An aspartate, paired with an arginine in a loop between helices, marks the site on this target, an HTH AraC/XylS-type domain-containing protein from Steroidobacteraceae. The binder is a nanobody. All structures and outcomes here are model predictions, and experiments might tell a different story.

Target sequence: MNQQMPFTAQIVPSVSSPPRPELPLWKSRRVKEYIDSNLDRPIRNSELADVARLSRSHFCRAFHNSTGNPPHEYIIRRRIERAQQLMRSTRTPLNQIALECGLVDQAHLARLFRRIVGVTPRAWRTAQVGTT

Starting nanobody: QVQLVESGGGLVRTGGSLRLSCAASGSILSINNVKWYRQAPGLQREWIATIATSGFTFYASSVEGRFTGSRENEETVYLYLNNLEPEDTAVYYCEVGIRGTRDSYWGQGTQVTVSS

Predicted starting complex, target first:
């Protein structure tokens, strides 16, 4: 909340009420872009903290406060979203999609996909046929 | 050992188009994702696109709708740059990451200059 008043010499006190630290928007964008550009590879929290120029512990708290997820969970959700794009847009087999999204194998994809989406990848992909 | 070669850069006017190429011998492009980055003077390198092995391409928001990636064959990938603006002036690089690792190969880059 910006409480700036352009008048005489009195500075309006900042009514700062953030209950917890957050990432500035420009740091958040840099971190998210780093994540999106590296989904097919291992990503460490130390790398993300370096991108944000913060300590690892500070970064993890601020990232969670800004995005609603810890970095690990955010990355998983982005990988599942990318898998969904590939399932919808291509005929690529699920085992290959898992590897392209930085997951270990098809079983790993299936476990995470069920947790996040609520159904198996195969069932979800079959249901997409009617929506293209 | 493995060499990636970007080409197709040049000087164009605002609103112009270019086609960049990324070439490598063997199968390295066909079995790995290919990524495009750019680096403008004084700025950090920016990811702009990932071309999956299937040919589907993921884009950074800064270029989505204007740039299109595609695979030509086992040894060549393209990036079509449309509606170029001066802010797109940069050296453009292709990169191939070895799947499941942090190892990658980079080209030397190709310069794109967009004049107003």
């Amino acid at each position: 909340m910006n409480q700036q008043m352009p008048f005489t010499a009195q500075i309006v006190p900042s009514v700062s009420s953030p209950p917890r630290p957050e990432l500035p928007l420009w740091k958040s964008r840099r971190v998210k872009e780093y994540i999106d550009s590296n989904l097919d590879r291992p990503i460490r929290n130390s790398e993300l903290a370096d991108v944000a120029r913060l300590s690892r512990s500070h970064f993890c708290r601020a990232f969670h406060n800004s995005t609603g997820n810890p970095p690990h969970e955010y990355i998983i959700r982005r990988r599942i979203e990318r898998a969904q794009q590939l399932m919808r847009s291509t005929r690529t087999p699920l085992n290959q999609i898992a590897l392209e999204c930085g997951l270990v194998d098809q079983a790993h994809l299936a476990r995470l996909f069920r947790r996040i989406v609520g159904v198996t990848p195969r069932a979800w992909r079959t249901a997409q046929v009617g929506t293209t | 050992q493995v060499q990636l070669v970007e080409s197709g850069g040049g000087l164009v006017r605002t609103g112009g188009s270019l086609r960049l190429s990324c070439a490598a011998s063997g199968s390295i492009l066909s079995i790995n994702n290919v990524k495009w980055y750019r680096q403008a003077p004084g700025l950090q390198r920016e990811w702009i696109a990932t071309i999956a092995t299937s040919g589907f391409t993921f884009y950074a928001s800064s270029v989505e709708g204007r740039f299109t990636g595609s695979r030509e064959n086992e040894e060549t990938v393209y990036l079509y740059l449309n509606n170029l603006e001066p802010e797109d002036t940069a050296v453009y690089y292709c990169e191939v990451g070895i799947r499941g690792t942090r190892d990658s190969y980079w080209g030397q880059g190709t310069q794109v200059t967009v004049s107003s």

Numbering runs sequentially along each chain, not by an antibody scheme. That loop pair is the target's Asp40 and Arg41, faced by the nanobody's Asn33 and Lys35 in CDR1 and Glu95 in CDR3. Phe56 and Phe58 of CDR2 lie on the target helix bearing Arg82, Gln85 and Leu86. Each variant is compared with the template, the best design so far.

Combining Lys35Val, Ser54Asp and Phe58Trp is predicted to diminish binding sharply. The model cannot place this variant reliably, so the substitutions cannot be judged separately. Valine cannot reproduce the lysine's salt bridge to target Asp40, while the aspartate would bring negative charge near target Glu100.

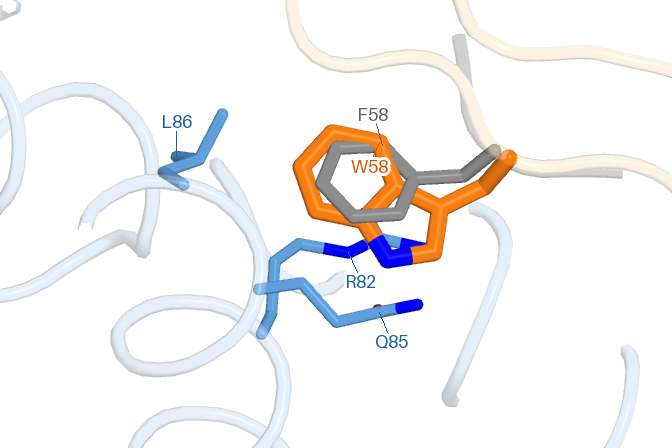
Phe58Trp, laid onto the earlier pose, by target Arg82, Gln85 and Leu86, with the old side chain gray, the new one orange and target residues blue. Here and below, any dashes link polar atoms that lie close in one sampled model; only those that persist from model to model count as bonds in the text.

Ser104Thr, in CDR3, comes out far ahead in the prediction and becomes the template. Either side chain only grazes target Arg41, so local contacts do not explain the gain. Elsewhere, Asn33 adds a hydrogen bond to target Glu100, and Lys35 settles against target Arg41.

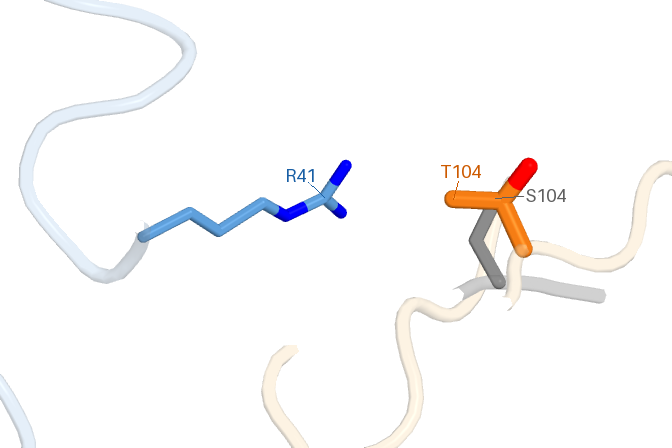
Ser104Thr beside target Arg41.

With Lys35Val, Arg99Lys and Arg102Ser, the nanobody is expected to be a much weaker binder. No dependable pose emerges. In the template, these residues form salt bridges with the target's Asp40, Glu100 and Glu47, respectively. Only position 99 keeps its charge, so lost charge pairing is a plausible cause.

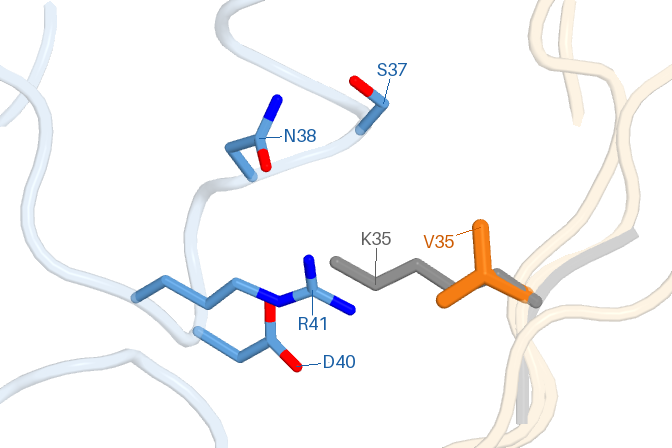
Lys35Val, laid onto the earlier pose, near target Ser37, Asn38, Asp40 and Arg41.

Asn33Arg is predicted to be strongly deleterious, and leaves the binding geometry uncertain. The asparagine hydrogen-bonds to the target's Asp40 and Glu100. Arginine might seem a natural partner for those acids, but it may be too long for the space between them.

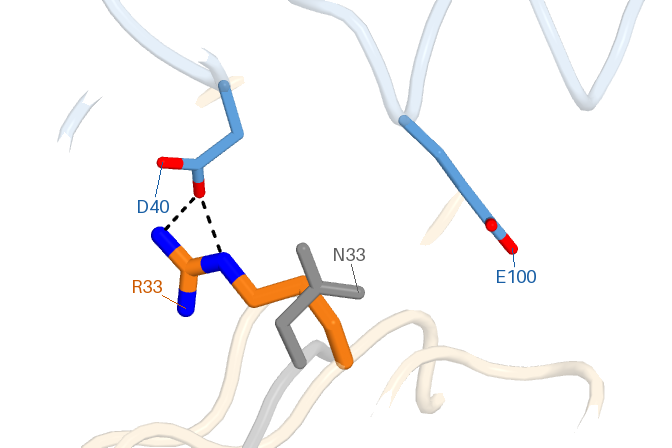
Asn33Arg with target Asp40 and Glu100.

Phe58Tyr comes out behind in the prediction. The phenylalanine rests on the target's Arg82, Gln85 and Leu86, whereas the tyrosine keeps only Arg82 and finds no hydrogen-bond partner. The nanobody's Thr53 also loses its bond to target Glu100. In this setting, the hydroxyl seems to cost packing without repaying it.

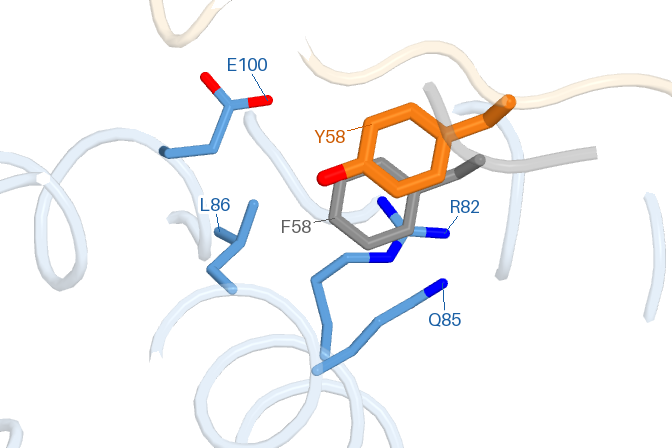
Phe58Tyr near target Arg82, Gln85, Leu86 and Glu100.

Together, Lys35His, Phe58Glu and Arg99Tyr are predicted to diminish binding greatly. The placement is again unreliable. The variant gives up the charges that pair with target Asp40 and Glu100, along with the ring covering the target's Arg82 helix, and any of these losses could contribute.

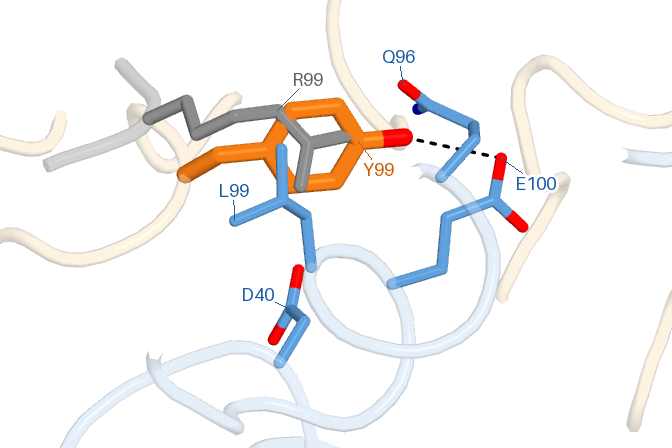
Arg99Tyr near target Asp40, Gln96, Leu99 and Glu100.

Ala52Tyr, in CDR2, is predicted to boost binding and is carried forward. Alanine hardly reaches target Glu100, but tyrosine lies against the target's Arg82, Leu86 and Glu100 and hydrogen-bonds to Arg82. A ring with a polar tip suits this mixture of aliphatic surface and charged ends. Filling the space apparently outweighs small losses, including the bond from Asn33 to target Glu100.

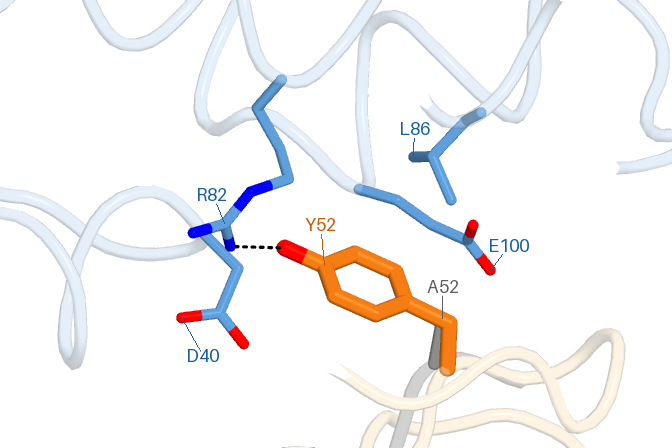
Ala52Tyr among target Asp40, Arg82, Leu86 and Glu100.

Lys35Asn falls far behind in the prediction. Lysine reaches both the carboxylate of target Asp40 and the backbone of target Ser37, while the shorter, neutral asparagine merely brushes target Arg41. As a lone substitution, it suggests that these bonds are worth much more than relief from the like charge of Arg41.

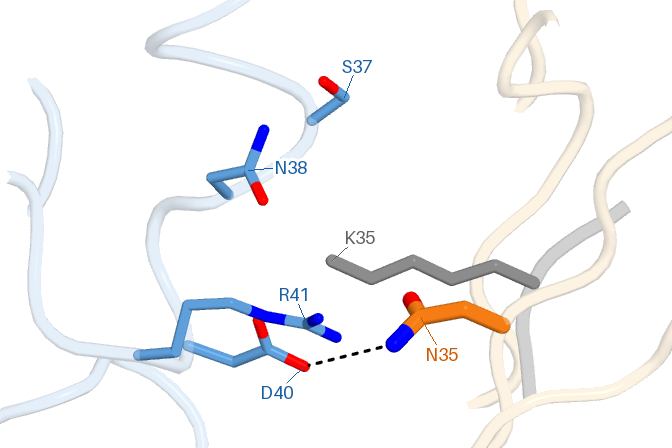
Lys35Asn facing target Ser37, Asn38, Asp40 and Arg41.

The variant carrying Thr53Tyr, Phe58Tyr and Arg102Leu is expected to be a far weaker binder. Tyr53 lies against the target's Gln96 and Glu100 without the threonine's hydrogen bonds to them. Leu102 trades a salt bridge with target Glu47 for contact with target Pro42. Tyr58 now hydrogen-bonds to target Asp36, but any benefit is swamped, perhaps by those polar losses.

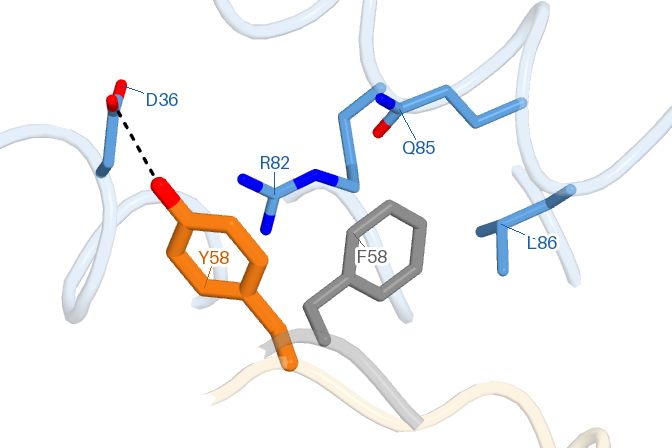
Phe58Tyr with target Asp36, Arg82, Gln85 and Leu86.

Making Tyr52Ser, Phe56Ile and Thr104Asp at once is predicted to be highly deleterious. The model settles on no trustworthy arrangement. Serine is too small to replace Tyr52, and isoleucine removes the ring lying over the target's Leu86, Ser89 and Thr90. Lost aromatic packing is a likely explanation, though the new aspartate may also matter.

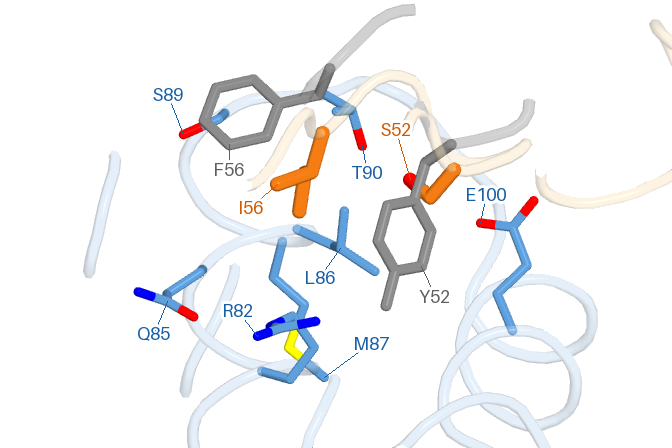
Tyr52Ser and Phe56Ile, laid onto the earlier pose, near target Arg82, Leu86, Ser89, Thr90 and Glu100.

Ser54Thr, in CDR2, is predicted to diminish binding substantially. Its contact shifts from target Thr90 to target Thr92, and the nanobody's Phe56 loses Thr90 as well. The added methyl may nudge the loop off its seat, although such modest changes hardly account for so large an effect.

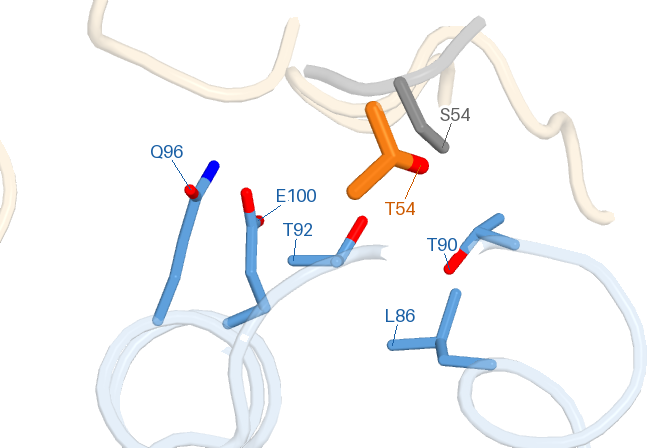
Ser54Thr near target Leu86, Thr90, Thr92, Gln96 and Glu100.

Phe56Trp, Phe58Tyr and Thr104Ser together come out ahead in the prediction, giving a new template. The broad indole keeps the target's Leu86, Ser89 and Thr90 and extends to Arg82 and Gln85. Tyr58 hydrogen-bonds to the target's Asp36 and Arg78 and leans on Asp36 and Arg82, while the restored Ser104 still only skims target Arg41. No substitution can be credited alone, but the tyrosine's hydroxyl now has partners it lacked when tried by itself.

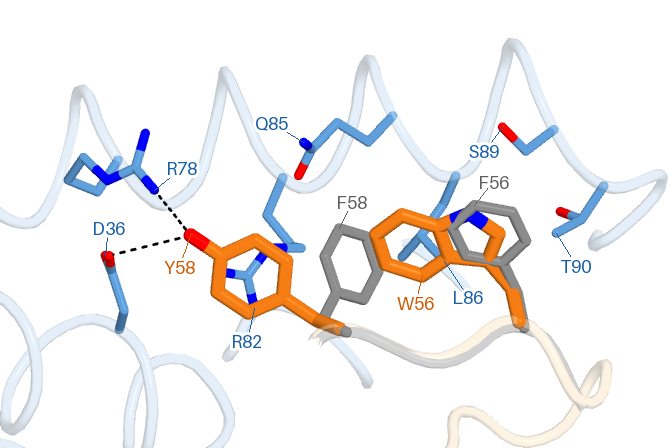
Phe56Trp and Phe58Tyr along target Asp36, Arg78, Arg82, Gln85, Leu86, Ser89 and Thr90.

Tyr52Pro is expected to make a much weaker binder. Proline surrenders the hydrogen bond to target Arg82 and the packing around target Leu86, keeping only a glancing contact with target Glu100. Its constrained backbone may also reshape CDR2. The nanobody's Ser54 forms new bonds to target Glu100, which apparently cannot compensate.

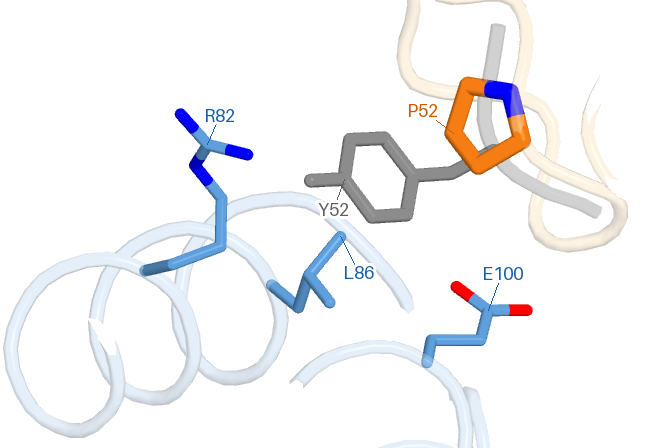
Tyr52Pro by target Arg82, Leu86 and Glu100.

Arg102Glu is predicted to be neutral, so the template keeps its arginine. That arginine pairs with target Glu47 while sitting near the like charge of target Arg44, and glutamate simply reverses the relationships. With both signs on offer, the exchange seems to balance out.

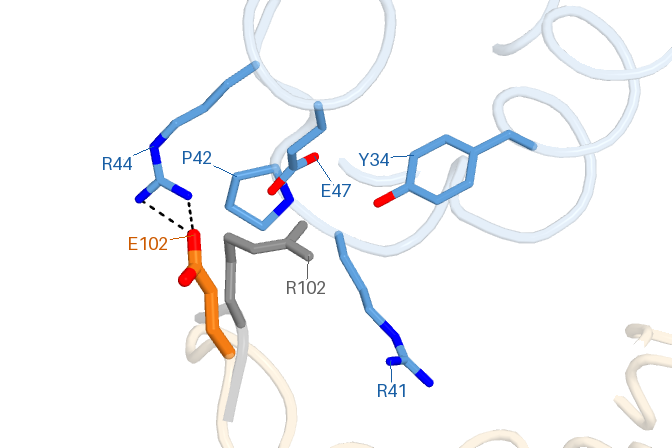
Arg102Glu near target Arg41, Pro42, Arg44 and Glu47.

For Lys35Arg, the prediction is diminished binding. Arginine keeps the hydrogen bond to the backbone of target Ser37 and adds one to target Asn38, but it loses the salt bridge with target Asp40 while staying close to target Arg41. Positive charge alone seems insufficient, since lysine puts it where the aspartate can use it.

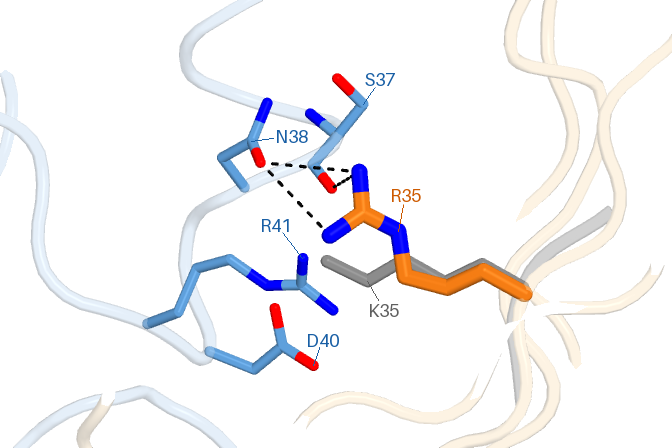
Lys35Arg with target Ser37, Asn38, Asp40 and Arg41.

The CDR3 combination Glu95Tyr, Arg99Phe and Thr101Ile is predicted to be deleterious. Phe99 lies against the target's Leu99 and Glu100, but neither Tyr95 nor Ile101 holds a persistent contact. The salt bridge from Glu95 to target Arg41 disappears, a plausible cost that this variant does not isolate.

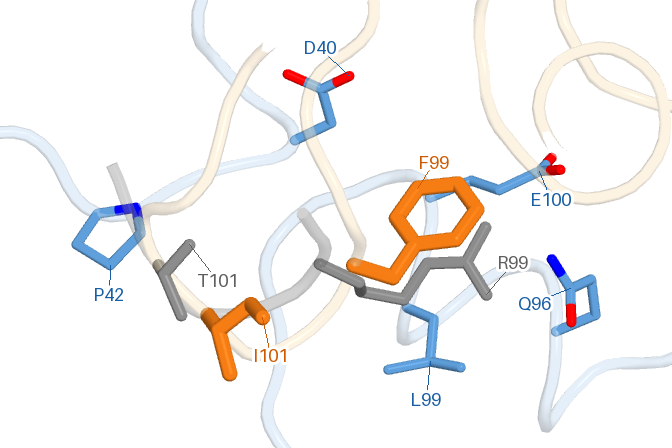
Arg99Phe and Thr101Ile near target Asp40, Pro42, Gln96, Leu99 and Glu100.

The best design overall differs from the start by Ala52Tyr, Phe56Trp and Phe58Tyr. It has a confidently modelled interface and is expected to be a much stronger binder than the starting nanobody.

Final nanobody: QVQLVESGGGLVRTGGSLRLSCAASGSILSINNVKWYRQAPGLQREWIATIYTSGWTYYASSVEGRFTGSRENEETVYLYLNNLEPEDTAVYYCEVGIRGTRDSYWGQGTQVTVSS

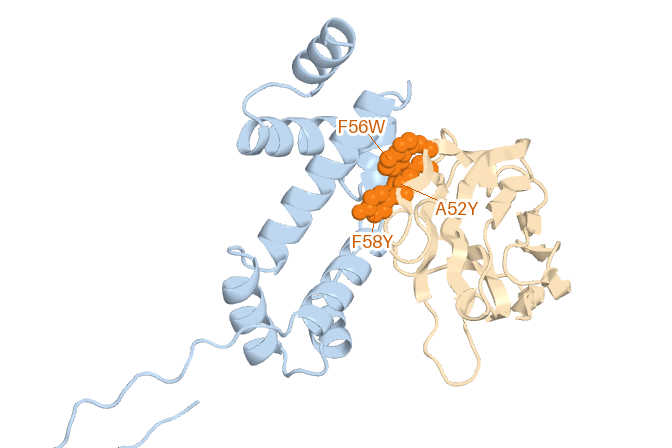
The whole final complex, with the target pale blue, the nanobody pale orange and side chains that differ from the start as orange spheres.

Against this target, the predictions favor precise polar contacts at the Asp40 loop and aromatic coverage of the Arg82 helix. For the loop, they favor the nanobody's Lys35, bridging to target Asp40, and the compact Asn33 beside it. Every variant replacing either is predicted to bind less well, even when the replacement is arginine. Glu95 complements target Arg41, though its role is tested only in combination.

For the helix, the predictions favor Tyr52 against the target's Arg82, Leu86 and Glu100, accompanied by Trp56 and Tyr58. Tyr58 appears useful only in context, where its hydroxyl reaches the target's Asp36 and Arg78. The small, polar Thr53 and Ser54 are best retained, whereas nanobody position 102 accepts either charge. The changes to avoid are those that break the lysine's salt bridge, strip the rings from CDR2 or add bulk at nanobody positions 33 and 54.